How does a small protein hold on to a surface that is part oily and part charged? The site on Lin0064, a Listeria protein, is built largely from strands, and it sets aromatic and aliphatic side chains among acids and bases. A partner has to cover the nonpolar patches without stranding a charge away from water. Every structure and outcome here is computed, so each verdict on binding is a prediction from a model, not a measurement.

The target sequence: MLNTVNGELKINDELIVHPEYQFDEFKNTKYYDGQDGIKIIYLEKIQKIDTYHYFVNLFFKEKQLYSVSLINCDQNISESNEIDRKTIHDKILSENGIQNNVSYNWGKIISEYDPRSNISSIDIFYNIR

The starting minibinder, 83 residues long: MKVVAEITLEVEQTVKYNGKELEEVVEFEVSFYDDLSVSVYPEAYFYDKEDLTPLELLDLRFMIKAIIRYLEVNYEDVWKELQ

Predicted structure:
């Protein structure tokens, strides 16, 4: 679960990311499979974070974690109803006391629907030094 | 706001889910504006949707969103590679 005080996100027991997380730290996980130079790392398995299930990707910029994107997949939602996934994401943030599009000293959290790809996601952005 | 340049990028992606592997080519139109902003729009993707489950299609859409984000954040690098 995301700790809004320090920006730590426990994706699973072996993958815990945080502000200033480095690709070299990712290389020490079982999810490393030679992705050196790849900016977007897609976790092949659905991740369980707390009681919900998500597809997850990691976006690195210059070897530093820039963002984590989550899309909930607990419910089967058709392409024409993708806005319903944003509603689910908003509910999850609310249950955790997280206000959408709020900046913290380590980054920010956004729940959005992107009509260009027709996908809703929770995006966690980390400040880049 | 006025478009000052447009390019089309083809991105080859390998989509993996539940042991199924598909190689897809996705086209993105990247527009550069005179206020230094960039917009990215997927033009088409070349895959047979009839062969994919709803979860595989969701996964592919998620990948497309991630590529759009990458291009928006790194447009200078993209432009430089195309010169």
């Amino acid at each position: 679960m995301l700790n809004t005080v320090n920006g730590e996100l426990k994706i699973n027991d072996e993958l815990i990311v945080h502000p200033e997380y480095q690709f070299d730290e990712f290389k020490n996980t079982k999810y490393y499979d030679g992705q050196d130079g790849i900016k977007i790392i897609y976790l092949e398995k659905i991740q369980k974070i707390d009681t919900y299930h998500y597809f997850v990707n990691l976006f690195f910029k210059e070897k530093q974690l820039y963002s984590v994107s989550l899309i909930n997949c607990d419910q089967n939602i058709s392409e024409s109803n993708e806005i319903d996934r944003k509603t689910i994401h908003d509910k999850i943030l609310s249950e955790n006391g997280i206000q959408n599009n709020v900046s913290y000293n380590w980054g920010k959290i956004i729940s959005e629907y992107d009509p260009r790809s027709n996908i809703s996601s929770i995006d966690i952005f980390y400040n880049i030094r | 706001m006025k478009v000052v340049a447009e390019i089309t990028l083809e991105v080859e992606q390998t989509v993996k889910y539940n042991g199924k592997e598909l190689e897809e080519v996705v086209e993105f139109e990247v527009s550069f504006y005179d206020d230094l902003s960039v917009s990215v729009y997927p033009e088409a993707y070349f895959y047979d949707k009839e062969d994919l489950t709803p979860l595989e299609l969701l996964d592919l859409r998620f990948m497309i969103k991630a590529i759009i984000r990458y291009l928006e954040v790194n447009y200078e690098d993209v432009w430089k590679e195309l010169q």

The binder lays a helix across the site, with its strands at the margins. Each trial mutates the current lead, initially this starting design, and is compared with it.

Problem: What happens with A66->R, in the binder's helix?

Solution: The mutation is predicted to be deleterious and is dropped. A66 rests against target I40, whereas the arginine variant cannot be placed on the target with confidence. A long, charged side chain may fit poorly where a methyl group sat.

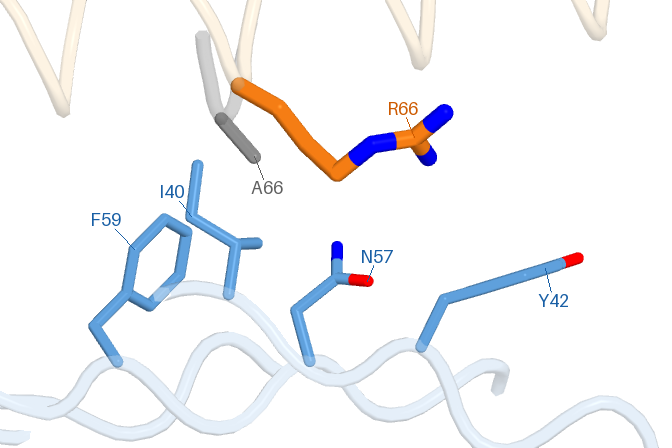
A66->R near target I40, Y42, N57 and F59, with the old side chain gray, the new one orange and target residues blue. Throughout, dashed lines are the polar contacts of just the one model drawn; the description keeps to bonds found in a majority of the models.

Problem: How does L55->W, early in the helix, fare?

Solution: It is neutral in silico, and the lead stands. Leucine lies against target F55; tryptophan keeps that contact and reaches target C73, while binder D59 loses touch with target F55. The extra bulk brings no evident return.

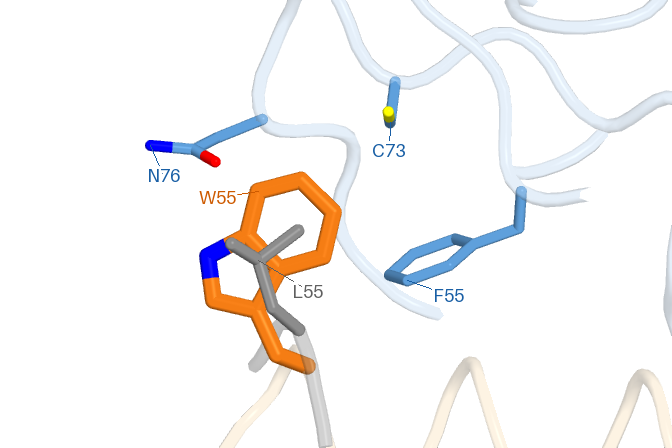
L55->W with target F55, C73 and N76.

Problem: And L57->V, in the same stretch of helix?

Solution: The prediction is essentially unchanged, so leucine stays. Both side chains only graze target E79, which suggests that little depends on their length.

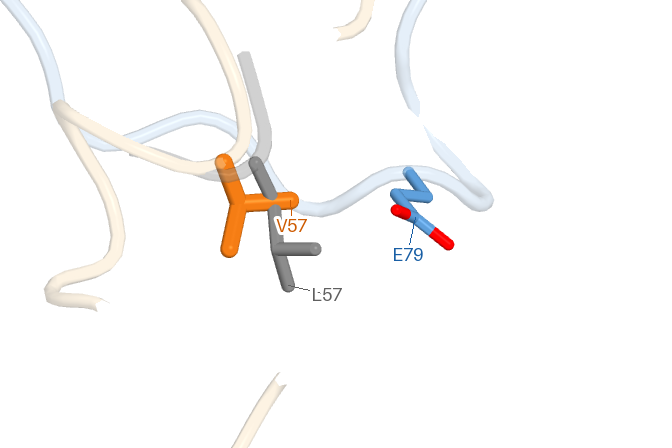
L57->V beside target E79.

Problem: What does N74->Y do, toward the helix's far end?

Solution: It outperforms the starting design in silico and becomes the current lead. Asparagine brushed target K61, and tyrosine makes no lasting target contact. Binder D77, however, gains a salt bridge to target K61, while binder D59 and K65 each lose some packing. Any benefit appears to be indirect.

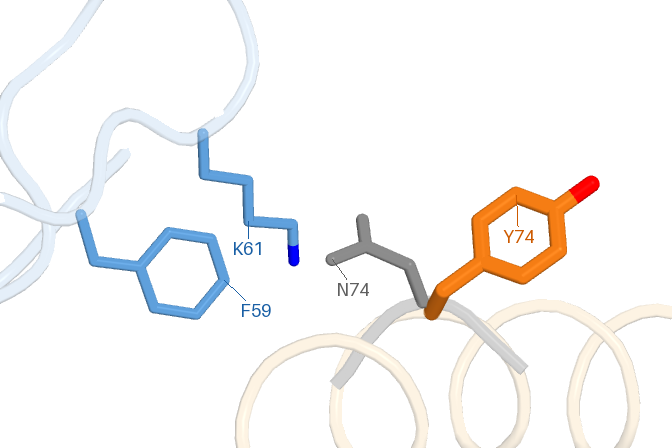
N74->Y with target F59 and K61.

Problem: What follows from the helix mutations F62->Q and E72->A together?

Solution: The pair underperforms by a large margin in silico and is discarded. Binder F62 spreads over target Y42, F55, V56, N57, S69 and I71. Glutamine hydrogen-bonds to N57 but otherwise retains only F55 and I71. Alanine gives up the salt bridge from binder E72 to target R116, and binder V40 loses its backbone hydrogen bond to that arginine. Lost nonpolar cover and lost charge pairing could both matter.

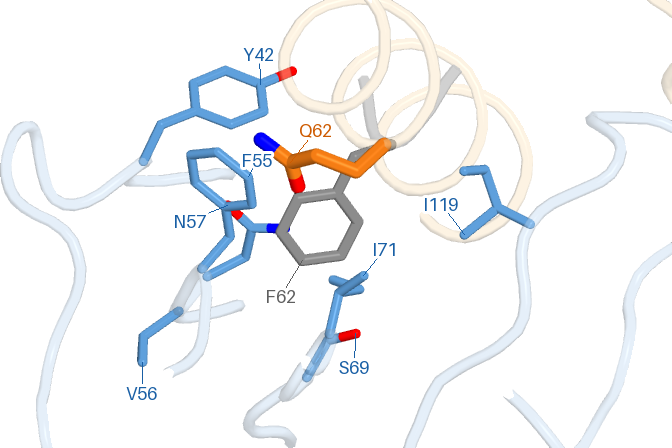
F62->Q among target Y42, F55, V56, N57, S69, I71 and I119.

Problem: How do M63->H and R69->L, also in the helix, perform?

Solution: They are predicted to be beneficial, and both enter the current lead. Histidine preserves methionine's packing and backbone hydrogen bond with target Y42. Leucine keeps arginine's contacts with target F59 and F125 but gives up its salt bridges to target E112 and D123; binder K65 also loses its bridge to E112. Those aromatic rings may suit a purely nonpolar neighbor, since salt bridges must repay the cost of shedding water. Neither mutation can be credited alone.

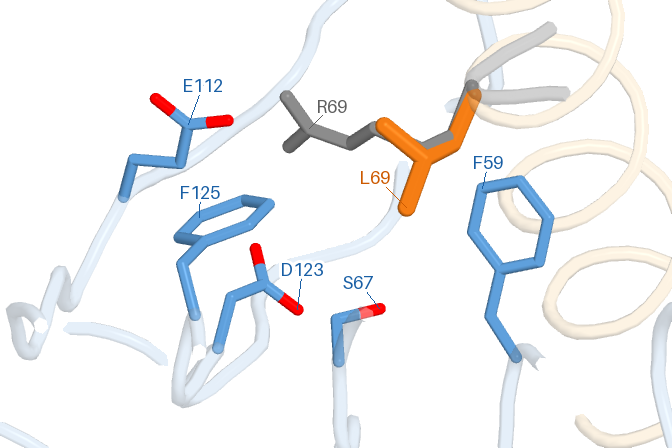
R69->L with target F59, S67, E112, D123 and F125.

Problem: What about P54->N, early in the helix, combined with A66->R?

Solution: This variant underperforms in silico, leaving the lead in place. Proline had no stable target contact, while asparagine hydrogen-bonds to target N76 and meets I77 and S78. Arginine adds target N57 to alanine's contacts with I40 and Y42, but binder H63 loses its hold on target Y42. Given the first trial, crowding by arginine is the likelier cause.

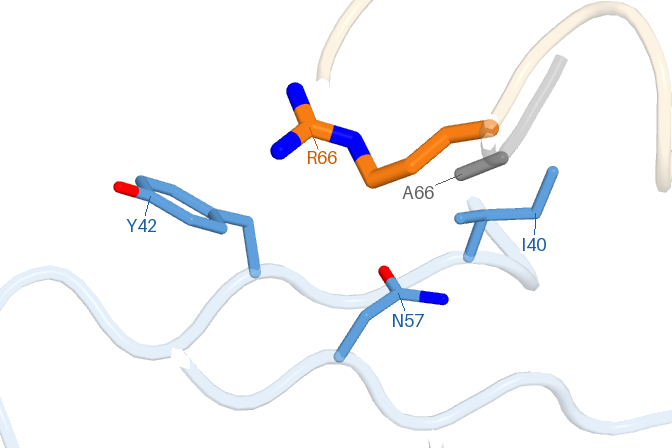
A66->R with target I40, Y42 and N57.

Problem: Suppose P54->N comes with Y74->E instead?

Solution: The combination is predicted to be neutral and is not kept. Asparagine again meets the target's N76 to S78 loop, and binder K49 gains a salt bridge to target E79. Glutamate, replacing a tyrosine with no steady partner, only skims target K61. More polar contacts need not mean stronger predicted binding.

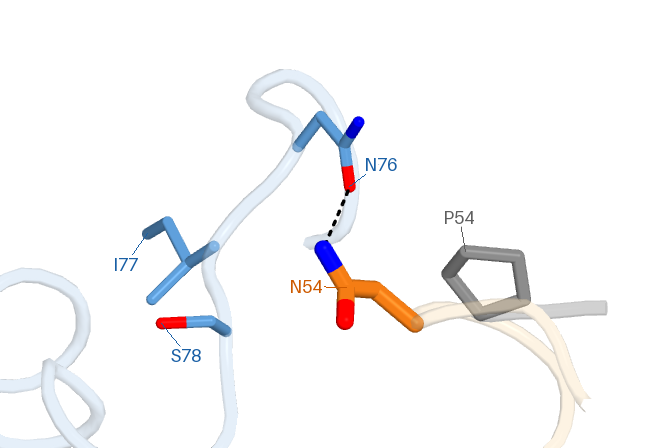
P54->N beside target N76, I77 and S78.

Problem: What comes of P42->K, in the binder's third strand, with F62->I?

Solution: The model finds the pair deleterious, so the lead holds. Proline lay against target R116, which the like-charged lysine scarcely reaches. Isoleucine keeps target F55 and I71 and adds I119, but loses V56, N57 and S69. A branched side chain may cover this patch less well than a flat ring, though either mutation could be responsible.

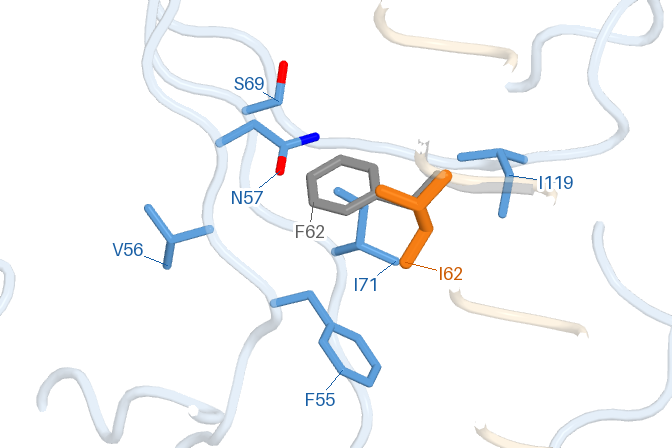
F62->I among target F55, V56, N57, S69, I71 and I119.

Problem: Does V40->A, in that same strand, make a difference?

Solution: It is predicted to be neutral, and valine remains. Both residues make the backbone hydrogen bond to target R116, an interaction that needs no particular side chain.

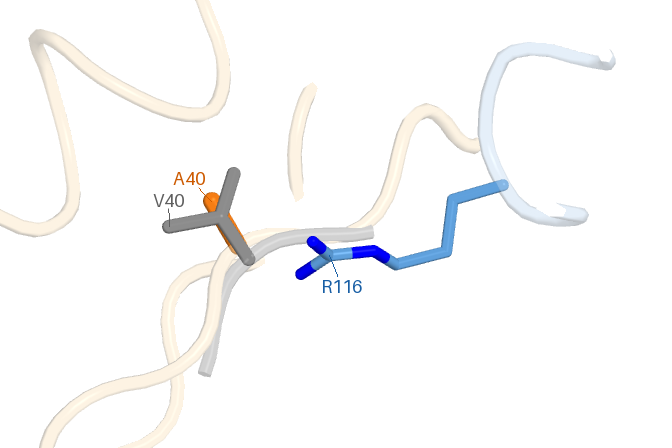
V40->A beside target R116.

Problem: What does P54->N do by itself?

Solution: It performs on a par with the current lead in silico and is set aside. Asparagine reaches target N76, I77 and S78, as proline did not, while binder H63 loses its backbone hydrogen bond to target Y42. This strengthens the suspicion that arginine caused the setback when P54->N accompanied A66->R.

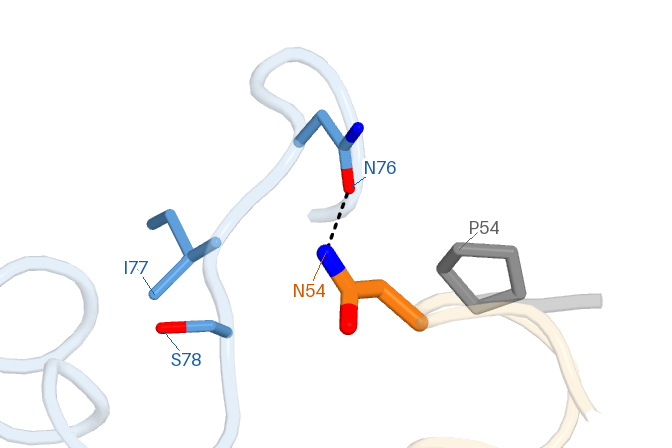
P54->N with target N76, I77 and S78.

Problem: How does Y41->D, in the third strand, turn out?

Solution: No real change is predicted, and tyrosine is retained. Its ring lies against target R116, whereas aspartate hardly touches that residue and forms no salt bridge. The ring's contact seems dispensable.

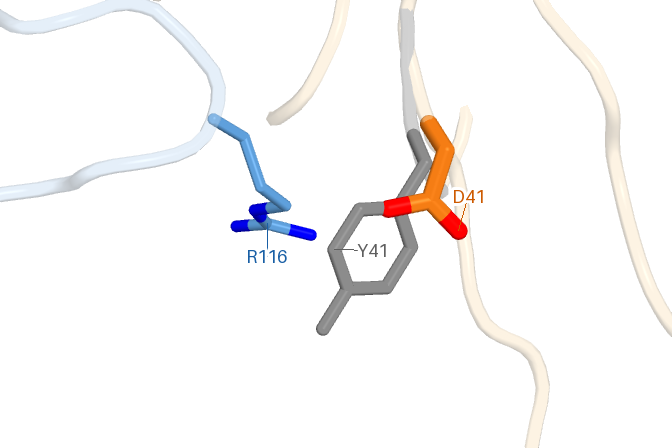
Y41->D beside target R116.

Problem: What if P42->F accompanies F62->I?

Solution: The variant underperforms in silico and is dropped. Phenylalanine preserves proline's contact with target R116, while isoleucine again loses target V56, N57 and S69. Binder L55 and L58 lose packing too. With a similar result beside both lysine and phenylalanine, F62->I is the common suspect, although the loss of proline is also shared.

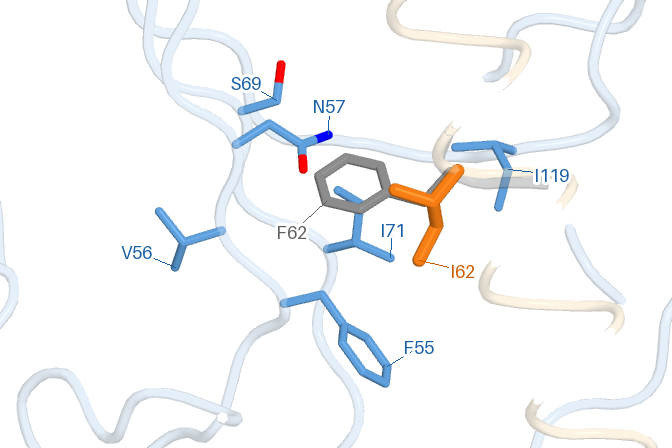
F62->I with target F55, V56, N57, S69, I71 and I119.

Problem: What is the effect of Y70->W, in the helix?

Solution: The exchange is computed to be neutral, so the lead is unchanged. Either aromatic side chain rests on target K39, I40 and F59, and the larger one finds no new partner.

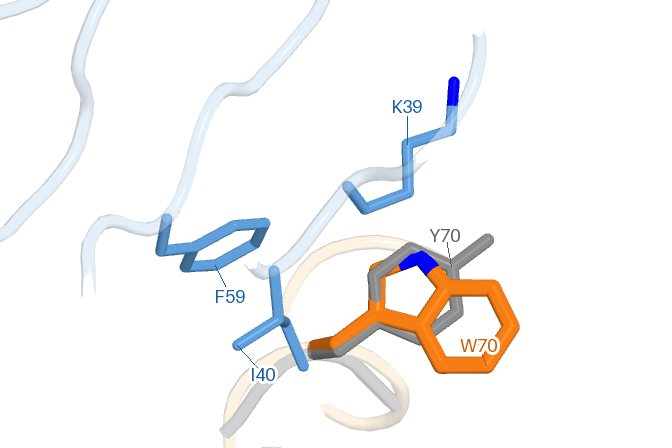
Y70->W with target K39, I40 and F59.

Problem: How do the helix neighbors L58->A and D59->Y fare together?

Solution: They outperform the current lead in silico, and both are carried forward. Leucine lay against target F55, I71 and R85; alanine only grazes I71, R85 and I119. Tyrosine takes over aspartate's contact with target F55, plausibly a better match for that ring than a carboxylate. Binder L55 now reaches target C73, and binder K65 regains its salt bridge to target E112, though binder R61 loses one to target E79. Trading bulk between neighbors may help the helix settle, but their separate contributions are unknown.

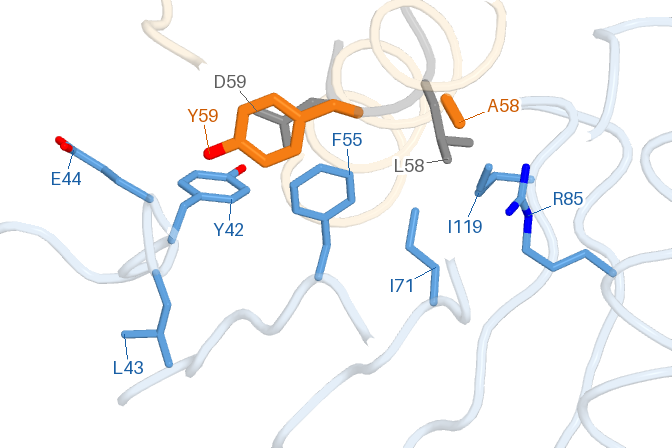
L58->A and D59->Y with target Y42, L43, E44, F55, I71, R85 and I119.

Problem: What does Y74->E do alone?

Solution: It is predicted to be neutral, and tyrosine stays. Glutamate brushes target K39 and K61, where tyrosine had no steady contact. The earlier gain at this position therefore seems not to require a ring, and the contacts leave it largely unexplained.

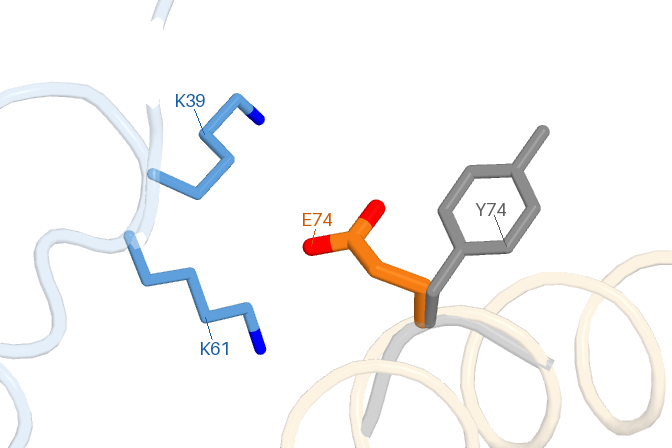
Y74->E near target K39 and K61.

Problem: What results from A58->K with E72->Q, both in the helix?

Solution: The pair is predicted to be deleterious and is not adopted. Unlike alanine, lysine forms salt bridges to target E79 and E82, but it also approaches the positive target R85. Binder R61 switches from target E82 to E79 and loses its hydrogen bond to the backbone of target N118. Glutamine reduces the salt bridge with target R116 to a hydrogen bond. Crowded positive charges, the missing acid, or both may be responsible.

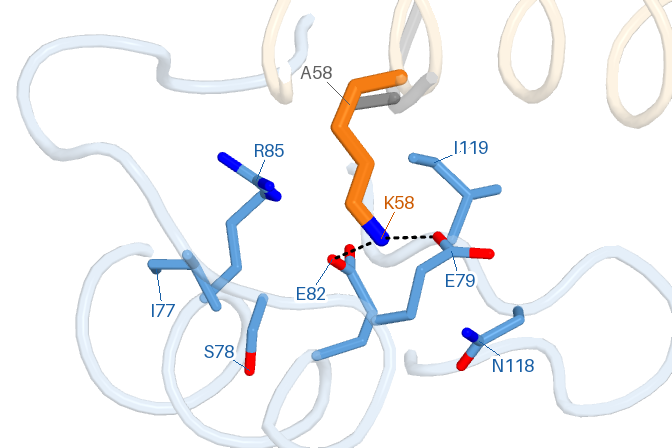
A58->K with target I77, S78, E79, E82, R85, N118 and I119.

Problem: How do the helix mutations F62->L and V73->T compare with the current lead?

Solution: They underperform it in silico and are discarded. Leucine keeps phenylalanine's contacts with target F55, N57 and I71 but misses V56 and S69. Threonine keeps valine's contact with target K61 but loses F59 and Y66, and binder L69 slips off target F125. Thinner nonpolar cover at either position could explain the decline.

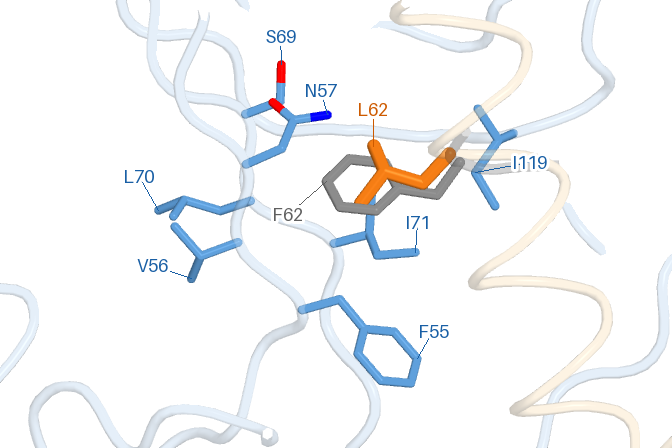
F62->L among target F55, V56, N57, S69, L70, I71 and I119.

The best design overall carries L58->A, D59->Y, M63->H, R69->L and N74->Y. It far outperforms the starting design in silico, with a confidently predicted interface.

Its sequence: MKVVAEITLEVEQTVKYNGKELEEVVEFEVSFYDDLSVSVYPEAYFYDKEDLTPLELAYLRFHIKAIILYLEVYYEDVWKELQ

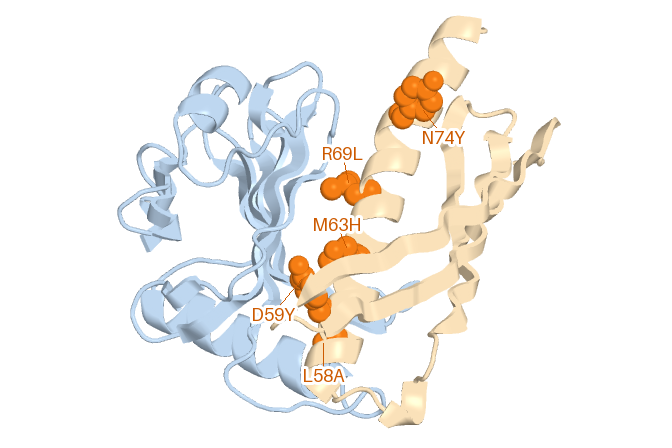
The whole final complex, with the target pale blue, the binder pale orange and side chains that differ from the start as orange spheres.

So what does this target want? The predictions favor a helix with phenylalanine at binder position 62, covering target F55, V56, N57, S69 and I71. Every variant replacing it underperformed, although each carried a second mutation. They also favor a small residue at binder position 66, nonpolar side chains at 69 and 73 against target F59 and its aromatic neighbors, and a small 58 paired with an aromatic 59. Histidine at 63 keeps contact with target Y42, and either tyrosine or tryptophan serves at 70.

Around this center, the favored model pairs binder R61 with target E82, binder K65 with target E112 and D123, binder E72 with target R116, and binder D77 with target K61. Binder positions 40, 41, 54, 55 and 57 tolerate the substitutions tried. The predictions argue against arginine at 66 and, less decisively, against lysine at 58, removing the acid at 72, or a polar residue at 73. Above all, they favor keeping the nonpolar center covered, and they do not reliably reward extra polar contacts at its rim.